# Designing a minibinder for a calcium/calmodulin-dependent kinase

The target is calcium/calmodulin-dependent protein kinase type II alpha chain-like isoform X2, from Ptychodera flava.

Target sequence: MANSKSSGSGEIINITKDLLGAIDRRDYDAYRDMTVPHISCFEPETMGNVVDGLEFHKYYFDRFPAEDCPVTIVNPRVHMIGTDGACIAYIRLRQRMNAPGKAVTVKSQETRVWQKINGKWKNIHFHSTASE

Starting binder sequence: ESVEEVNLRLLDKLLAEYHRVLKEVPGISHREEKMAMKIFNKYTFKFYLVLKALEASGDDSEAAKEEAKRKLRALYEQGKKEHEELKKRLLAAR

Backbone model:
Amino acid sequence: MANSKSSGSGEIINITKDLLGAIDRRDYDAYRDMTVPHISCFEPETMGNVVDGLEFHKYYFDRFPAEDCPVTIVNPRVHMIGTDGACIAYIRLRQRMNAPGKAVTVKSQETRVWQKINGKWKNIHFHSTASE
Amino acid sequence: ESVEEVNLRLLDKLLAEYHRVLKEVPGISHREEKMAMKIFNKYTFKFYLVLKALEASGDDSEAAKEEAKRKLRALYEQGKKEHEELKKRLLAAR
Repeated sequence: MANSKSSGSGEIINITKDLLGAIDRRDYDAYRDMTVPHISCFEPETMGNVVDGLEFHKYYFDRFPAEDCPVTIVNPRVHMIGTDGACIAYIRLRQRMNAPGKAVTVKSQETRVWQKINGKWKNIHFHSTASE
Repeated sequence: ESVEEVNLRLLDKLLAEYHRVLKEVPGISHREEKMAMKIFNKYTFKFYLVLKALEASGDDSEAAKEEAKRKLRALYEQGKKEHEELKKRLLAAR
């Protein structure tokens, strides 16, 4: 039991990777299953305003093509909050091939709050800022 | 056409305006693509606020729905104009 913190942190990192994978492949059903219905978000898309609810995000899932480049989480930090809460902060890197064959790396700083509800981890809050 | 259908149709038209900027500006950079995306995102958020306000009002009258549609149409025209102005500016900078 000495390293239970590492085990819990590993689980939060893994579910965060799973969520990001669902987002990248535009799998709305998987995203919804890992998210509370009234998730609160700060995102570049909301111009610094809080948005709640899954429906705001569904438009983007339905209209934007899936990413075919790897998603990388860099330097994740996990704070376990009791047995049923966690906060993870990380840098997300997405690599895209732009026209004329030039690679572009999109970088964001992200924080997610997770809550275990009925034995399952659900994302309850998301904050993202993009590097300018 | 319901409020929800107007919302989606106008957002799709505005997304097409975003794609026109990307397509019609030769050698558009990633930074310039982000400028166009910021316009689109501003208006998806403004559309969201119109729908959220209608929902929060609890008013399901036809008058309330028609007012929401009018607001969405006005927002679309504003977003279209912003995309056109950005495209013009980027083309002139070439």

Every structure and binding outcome described here is a computational prediction rather than a measurement.

## The binder's second helix

Q: Round 1 mutates binder histidine 30 and phenylalanine 45 to tyrosine. His30 grazes target Asn98, Val104 and Val106, while Phe45 rests against target Thr46, Asn49 and Val51. Would this help or hurt the interaction?

A: Hurt, and badly, the prediction says. No reliable binding arrangement emerges, and this round alone cannot apportion the blame.

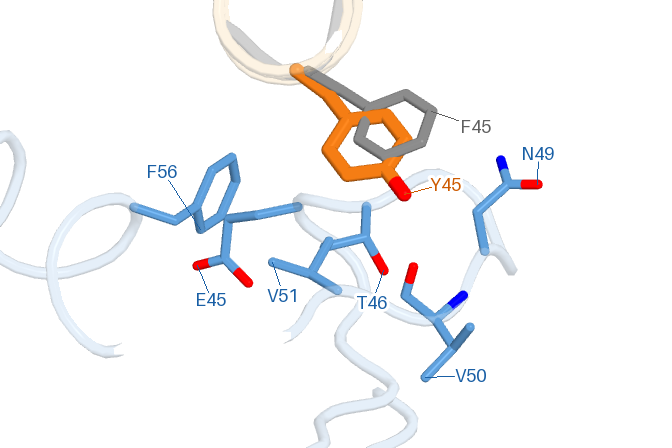
Phenylalanine 45 to tyrosine, overlaid on the earlier pose, with the old side chain gray, the new one orange, and target residues including Thr46, Asn49 and Val51 blue. Each close-up shows one of several predicted models, with close polar atoms joined by dashes; only those that persist from model to model count as bonds in the text.

Q: Round 2 changes binder lysine 34 to glutamine and phenylalanine 40 to leucine. Lys34 forms a salt bridge with target Glu132, and Phe40 contacts target Tyr59, Tyr60 and Phe64. Is binding poorer, as a colleague thinks?

A: Yes, predicted binding is far poorer. The binder cannot be placed with confidence, perhaps for want of the charge, the ring or both.

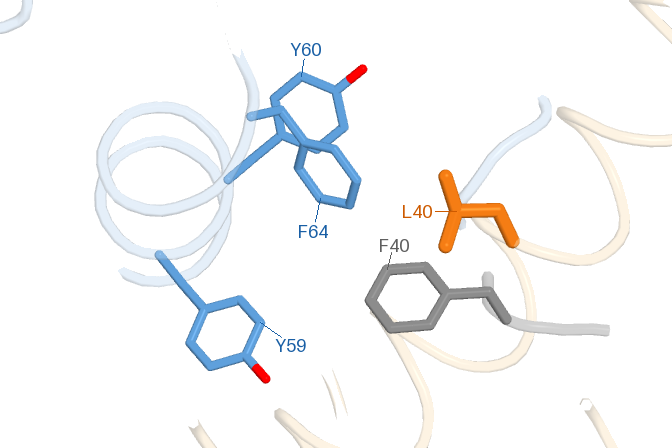
Phenylalanine 40 to leucine, with target Tyr59, Tyr60 and Phe64.

Q: Round 3 changes binder glutamate 33 to serine and phenylalanine 40 to histidine. Glu33 has no lasting target partner, while Phe40 meets those three aromatic rings. Gain, loss or wash?

A: A predicted loss. Ser33 stays unengaged. His40 trades the packing for a hydrogen bond to target Tyr59, and binder Asp12 loses one to that residue. The aromatic patch probably prefers a nonpolar ring.

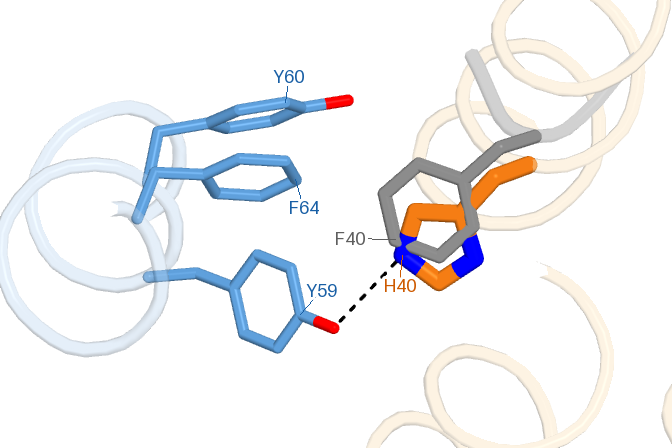
Phenylalanine 40 to histidine, with target Tyr59, Tyr60 and Phe64.

Q: Round 4 isolates binder histidine 30 to tyrosine, where histidine brushes target Asn98, Val104 and Val106. True or false: this binds about as well as the best design so far?

A: False; it is predicted to bind much worse, with no dependable pose. Tyrosine may be too bulky beside these target strands, though such light contacts explain little.

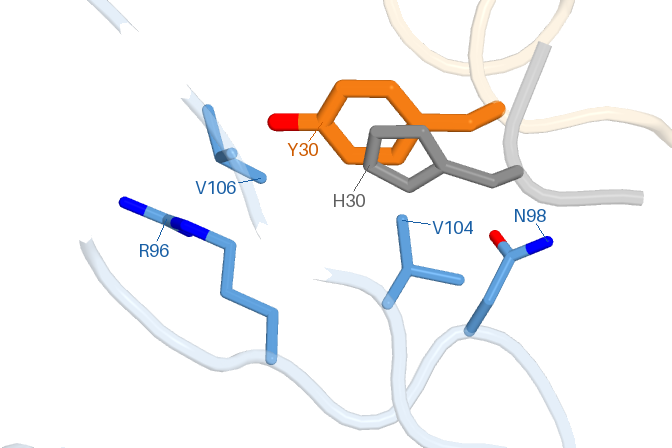
Histidine 30 to tyrosine, with target Asn98, Val104 and Val106.

## Both helices around the target's aromatic patch

Q: Round 5 changes binder leucine 15 to methionine and asparagine 41 to leucine. Leu15 lies against target Arg63 and Phe64. Asn41 touches target Glu45 and hydrogen-bonds to target Tyr60. What does this do to the interaction?

A: It greatly loosens the modelled interaction, leaving the pose uncertain. Leucine's side chain cannot hydrogen-bond to Tyr60, a plausible cause, but methionine may contribute.

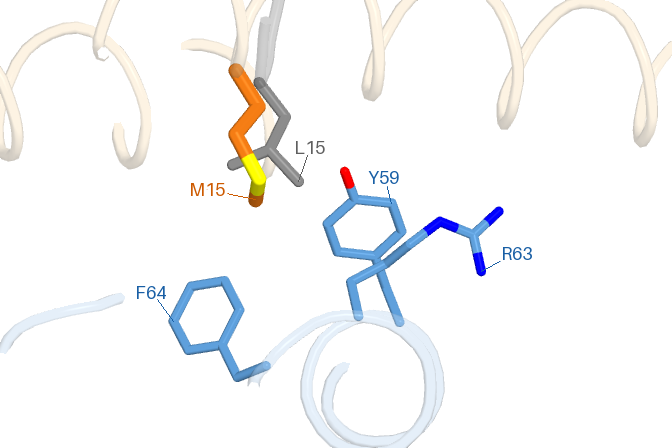
Leucine 15 to methionine, with target Tyr59, Arg63 and Phe64.

Q: Round 6 changes binder leucine 15 to tryptophan and phenylalanine 40 to methionine. Both original residues touch target Phe64 and its neighbors. Would this help or hurt?

A: It is predicted to hurt severely, and no convincing complex forms. Tryptophan might crowd the patch, or flexible methionine might cover it less well than a ring.

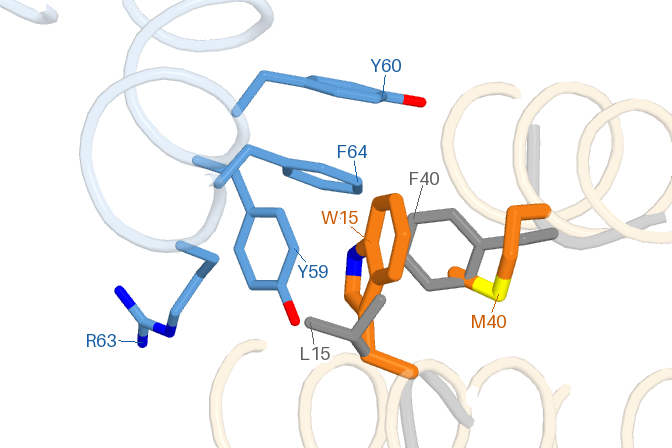
Leucine 15 to tryptophan and phenylalanine 40 to methionine, overlaid on the earlier pose beside target Tyr59, Tyr60, Arg63 and Phe64.

Q: Round 7 changes binder leucine 8 to phenylalanine and lysine 34 to aspartate. Leu8 leans on target Tyr59, and Lys34 pairs with target Glu132. A colleague expects weaker binding. Do you agree?

A: Yes, computed binding is much weaker, without a trustworthy pose. Aspartate could repel Glu132, or phenylalanine could fit poorly against Tyr59.

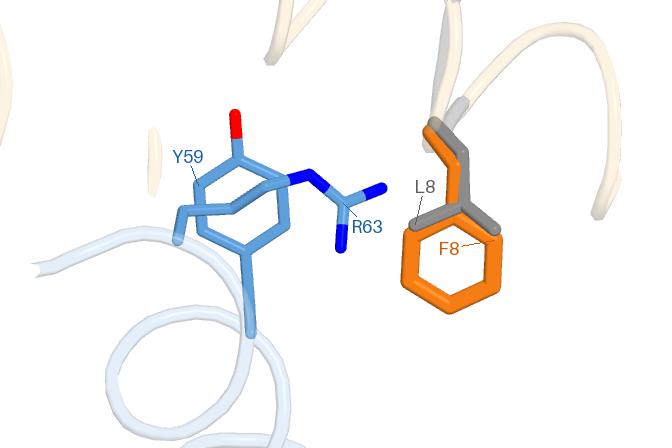
Leucine 8 to phenylalanine, overlaid on the earlier pose beside target Tyr59 and Arg63.

## The target from Glu45 to Arg63

Q: Round 8 tests binder phenylalanine 45 to tyrosine alone. The original ring sits against target Thr46, Asn49 and Val51. Gain, loss or wash?

A: A large predicted loss, with no settled placement. Only a hydroxyl is added, which suggests that this spot lacks either room or a hydrogen-bond partner for it.

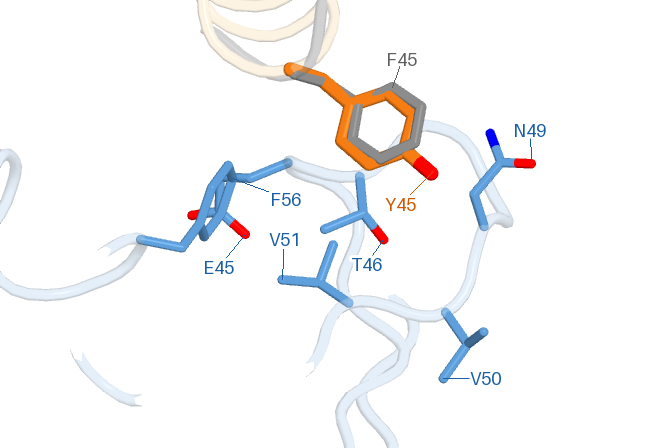
Phenylalanine 45 to tyrosine, overlaid on the earlier pose beside target Thr46, Asn49 and Val51.

Q: Round 9 changes binder asparagine 41 to aspartate. Asn41 contacts target Glu45 and hydrogen-bonds to target Tyr60. True or false: binding stays about equal?

A: False; predicted binding is far worse and the pose is unresolved. In this design, a negative charge beside Glu45 may cost more than the surrounding contacts can repay.

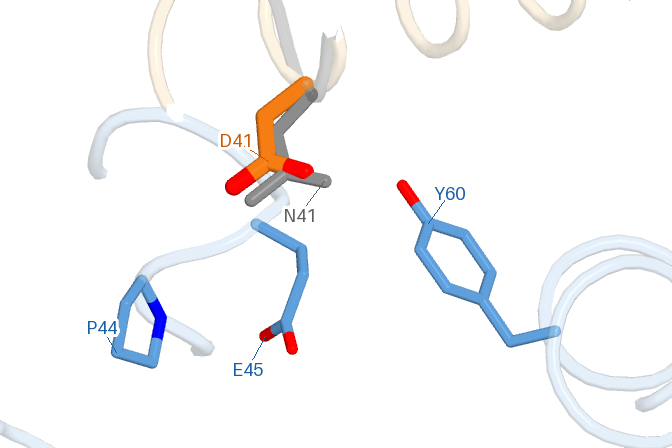
Asparagine 41 to aspartate, overlaid on the earlier pose beside target Glu45 and Tyr60.

Q: Round 10 changes binder leucine 8 to alanine and lysine 34 to histidine. The original partners are target Tyr59 and Glu132, respectively. What happens to the interaction?

A: The predicted interaction loosens. Ala8 only skims target Tyr59 and Arg63, and His34 finds no stable partner. Binder Lys42 gains contact with target Met47, but binder Leu15 leaves Arg63. Reduced packing and the missing salt bridge may both matter.

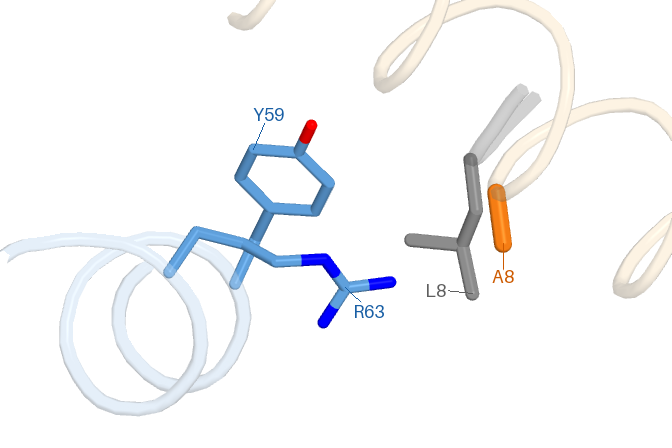
Leucine 8 to alanine, with target Tyr59 and Arg63.

Q: Round 11 changes binder tyrosine 48 to histidine and lysine 52 to phenylalanine. Tyr48 covers target Val51 and Phe56 and hydrogen-bonds to the backbone and side chain of target Asp52, which forms a salt bridge with Lys52. Help or hurt?

A: Hurt, by a wide predicted margin. No credible pose remains, possibly because both mutations disturb the hold on Asp52.

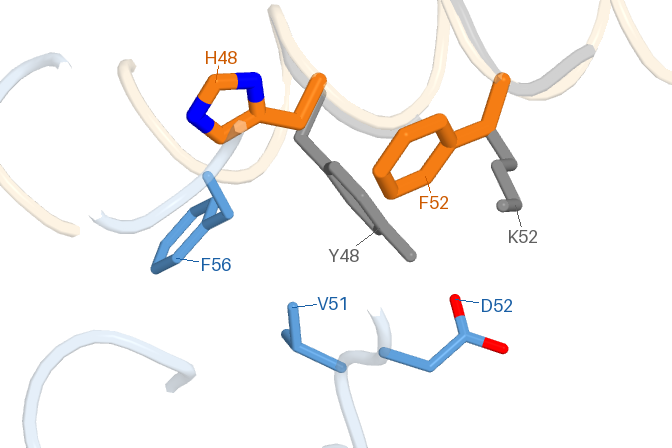
Tyrosine 48 to histidine and lysine 52 to phenylalanine, overlaid on the earlier pose beside target Val51, Asp52 and Phe56.

Q: Round 12 changes binder threonine 44 to tyrosine. Thr44 touches and hydrogen-bonds to target Tyr60. A colleague thinks this binds more poorly than the best design so far, still the starting sequence. Is that so?

A: No, it is predicted to bind far more strongly. Tyr44 nestles against target Phe56, Tyr59 and Tyr60 and hydrogen-bonds to the Phe56 backbone, while binder Leu15 gains contact with Tyr59. The ring probably fills space that threonine cannot reach. This mutation is carried forward.

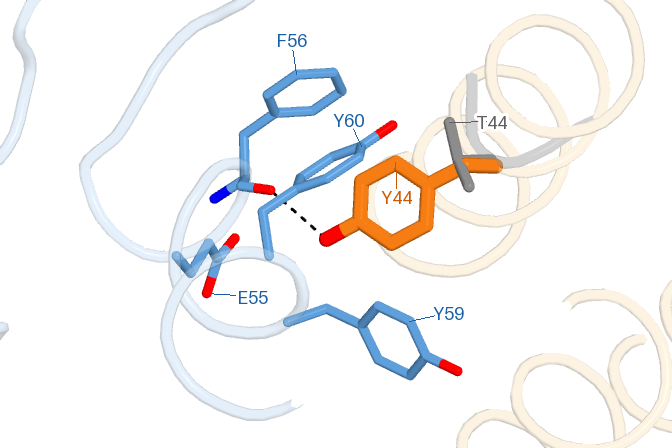
Threonine 44 to tyrosine, with target Phe56, Tyr59 and Tyr60.

Q: Round 13 changes binder aspartate 12 to tryptophan. Asp12 hydrogen-bonds to target Tyr59 through both backbone and side chain, and forms a salt bridge with target Arg63. Against the Tyr44 design, gain, loss or wash?

A: A heavy computed loss, with no reliable pose. Tryptophan cannot keep the salt bridge, and its bulk may disrupt the hydrogen bonds.

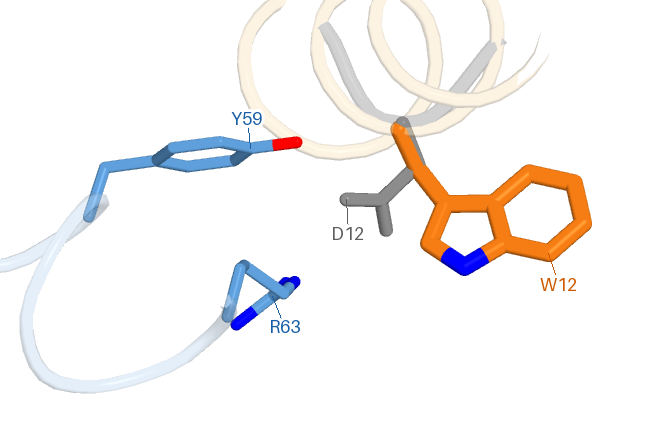
Aspartate 12 to tryptophan, overlaid on the earlier pose beside target Tyr59 and Arg63.

Q: Round 14 changes binder lysine 34 to glutamine and tyrosine 44 to leucine. Lys34 now merely grazes target Ser131, while Tyr44 engages target Phe56, Tyr59 and Tyr60. True or false: binding is about unchanged?

A: False; it is predicted to be much worse. Gln34 makes no lasting contact. Leu44 keeps Tyr59 and Tyr60 but loses both the packing and the hydrogen bond with Phe56, and binder Phe40 loses Tyr60. Removing tyrosine is a plausible cause, though it is not isolated here.

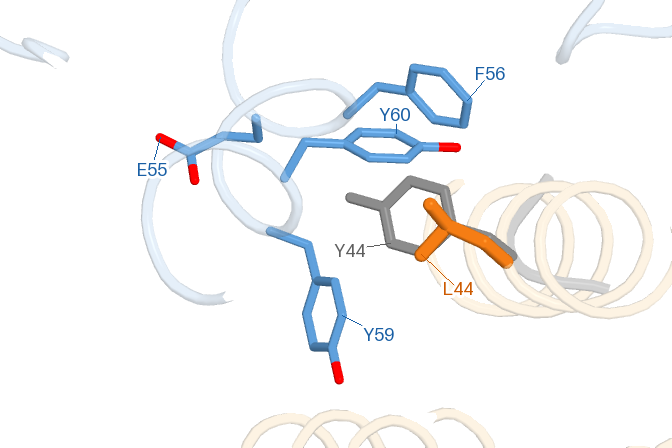
Tyrosine 44 to leucine, with target Phe56, Tyr59 and Tyr60.

## The polar rim and the aromatic center

Q: Round 15 changes binder aspartate 12 to serine and histidine 30 to arginine. Asp12 holds target Tyr59 and Arg63, and His30 now rests on target Val104. What does this do to the interaction?

A: It sharply loosens the predicted interaction, leaving no clear pose. Serine gives up the charge that suits Arg63, and arginine may fit poorly against Val104. Either could be responsible.

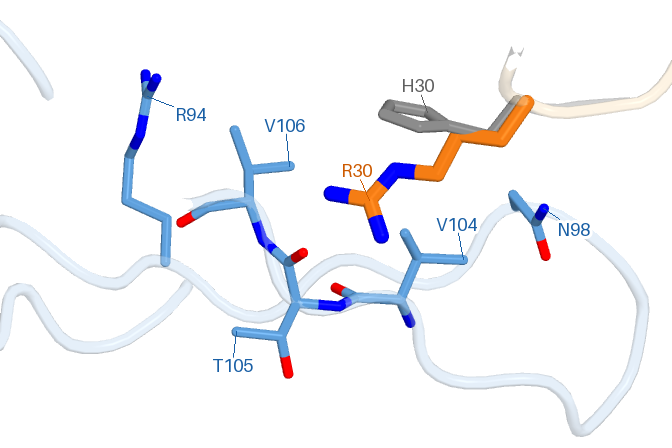
Histidine 30 to arginine, overlaid on the earlier pose beside target Arg94, Asn98, Val104 and Val106.

Q: Round 16 changes binder lysine 38 to arginine and asparagine 41 to aspartate. Lys38 has no regular target contact, while Asn41 meets target Glu45 and Tyr60. Would this help or hurt?

A: Help, according to the prediction, and both mutations are kept. Arg38 lightly brushes target Met47. Asp41 retains the Tyr60 hydrogen bond and lies against Glu45 despite their like charges. These contacts do not explain the gain. Since aspartate alone hurts in round 9, Tyr44 or Arg38 may make it tolerable.

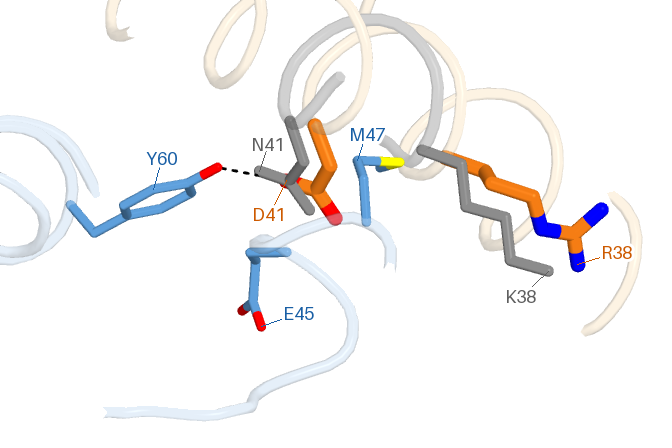
Asparagine 41 to aspartate and lysine 38 to arginine, with target Glu45, Met47 and Tyr60.

Q: Round 17 changes binder glutamate 33 to alanine and tyrosine 48 to glutamine. Glu33 now touches target Asn98 and Ala99, hydrogen-bonding to the latter's backbone. Tyr48 contacts target Val51, Phe56 and the Asp52 backbone. Is binding poorer than in the best design so far, as a colleague suspects?

A: Yes, far poorer in the prediction, with no secure placement. Each mutation probably sacrifices packing and a hydrogen bond, so neither can be singled out.

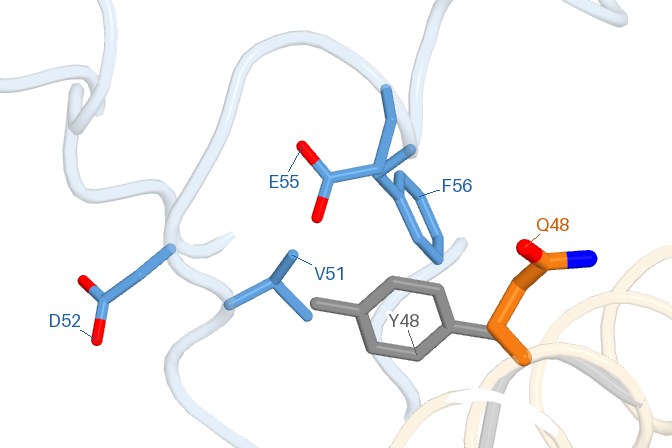
Tyrosine 48 to glutamine, overlaid on the earlier pose beside target Val51, Asp52 and Phe56.

Q: Round 18 changes binder phenylalanine 40 to alanine. Phe40 still sits among target Tyr59, Tyr60 and Phe64. Gain, loss or wash?

A: A predicted loss. Ala40 has no steady partner. Target Tyr59 also loses its packing with binder Leu8 and its hydrogen bonds to the backbones of binder Leu11 and Asp12. The Phe40 ring therefore seems to help seat the first helix too.

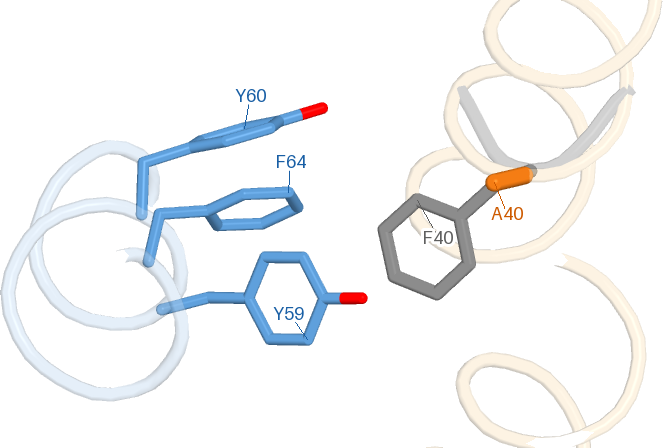
Phenylalanine 40 to alanine, with target Tyr59, Tyr60 and Phe64.

## The whole interface

The best design overall comes from round 16 and carries threonine 44 to tyrosine, lysine 38 to arginine and asparagine 41 to aspartate. It is predicted to bind far better than the start, with a confidently modelled interface.

Final binder sequence: ESVEEVNLRLLDKLLAEYHRVLKEVPGISHREEKMAMRIFDKYYFKFYLVLKALEASGDDSEAAKEEAKRKLRALYEQGKKEHEELKKRLLAAR

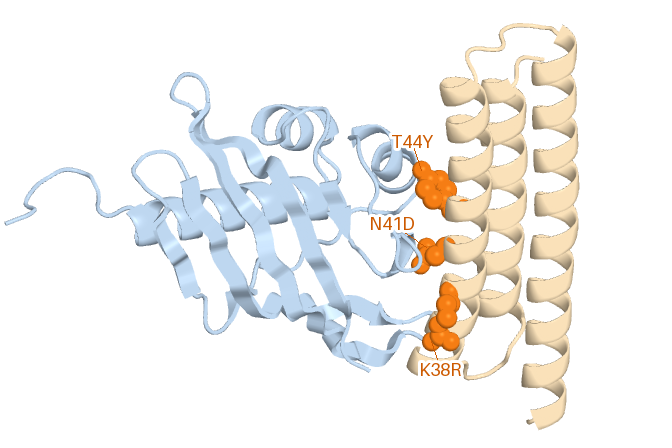
The final complex, with the target pale blue, the binder pale orange and the side chains that differ from the start as orange spheres.

The predictions favor a binder that covers target Phe56, Tyr59, Tyr60 and Phe64 with aromatic side chains. Tyrosine at binder position 44 gives the clearest gain, combining broad packing with a hydrogen bond to the target backbone, and phenylalanine suits position 40. Along the neighboring target loop, binder position 45 favors phenylalanine over tyrosine. Binder Tyr48 also looks worth keeping, though it is only changed in paired mutations.

Around this center, the predictions favor binder Asp12 facing target Tyr59 and Arg63 and, less certainly, leucines at binder positions 8 and 15. Binder position 41 appears to need a hydrogen-bond partner for target Tyr60, with aspartate succeeding only in the design that also has Arg38 and Tyr44. The mutations to avoid are those that put tyrosine at 30 or 45, put tryptophan at 12, or strip the ring from 40 or 44.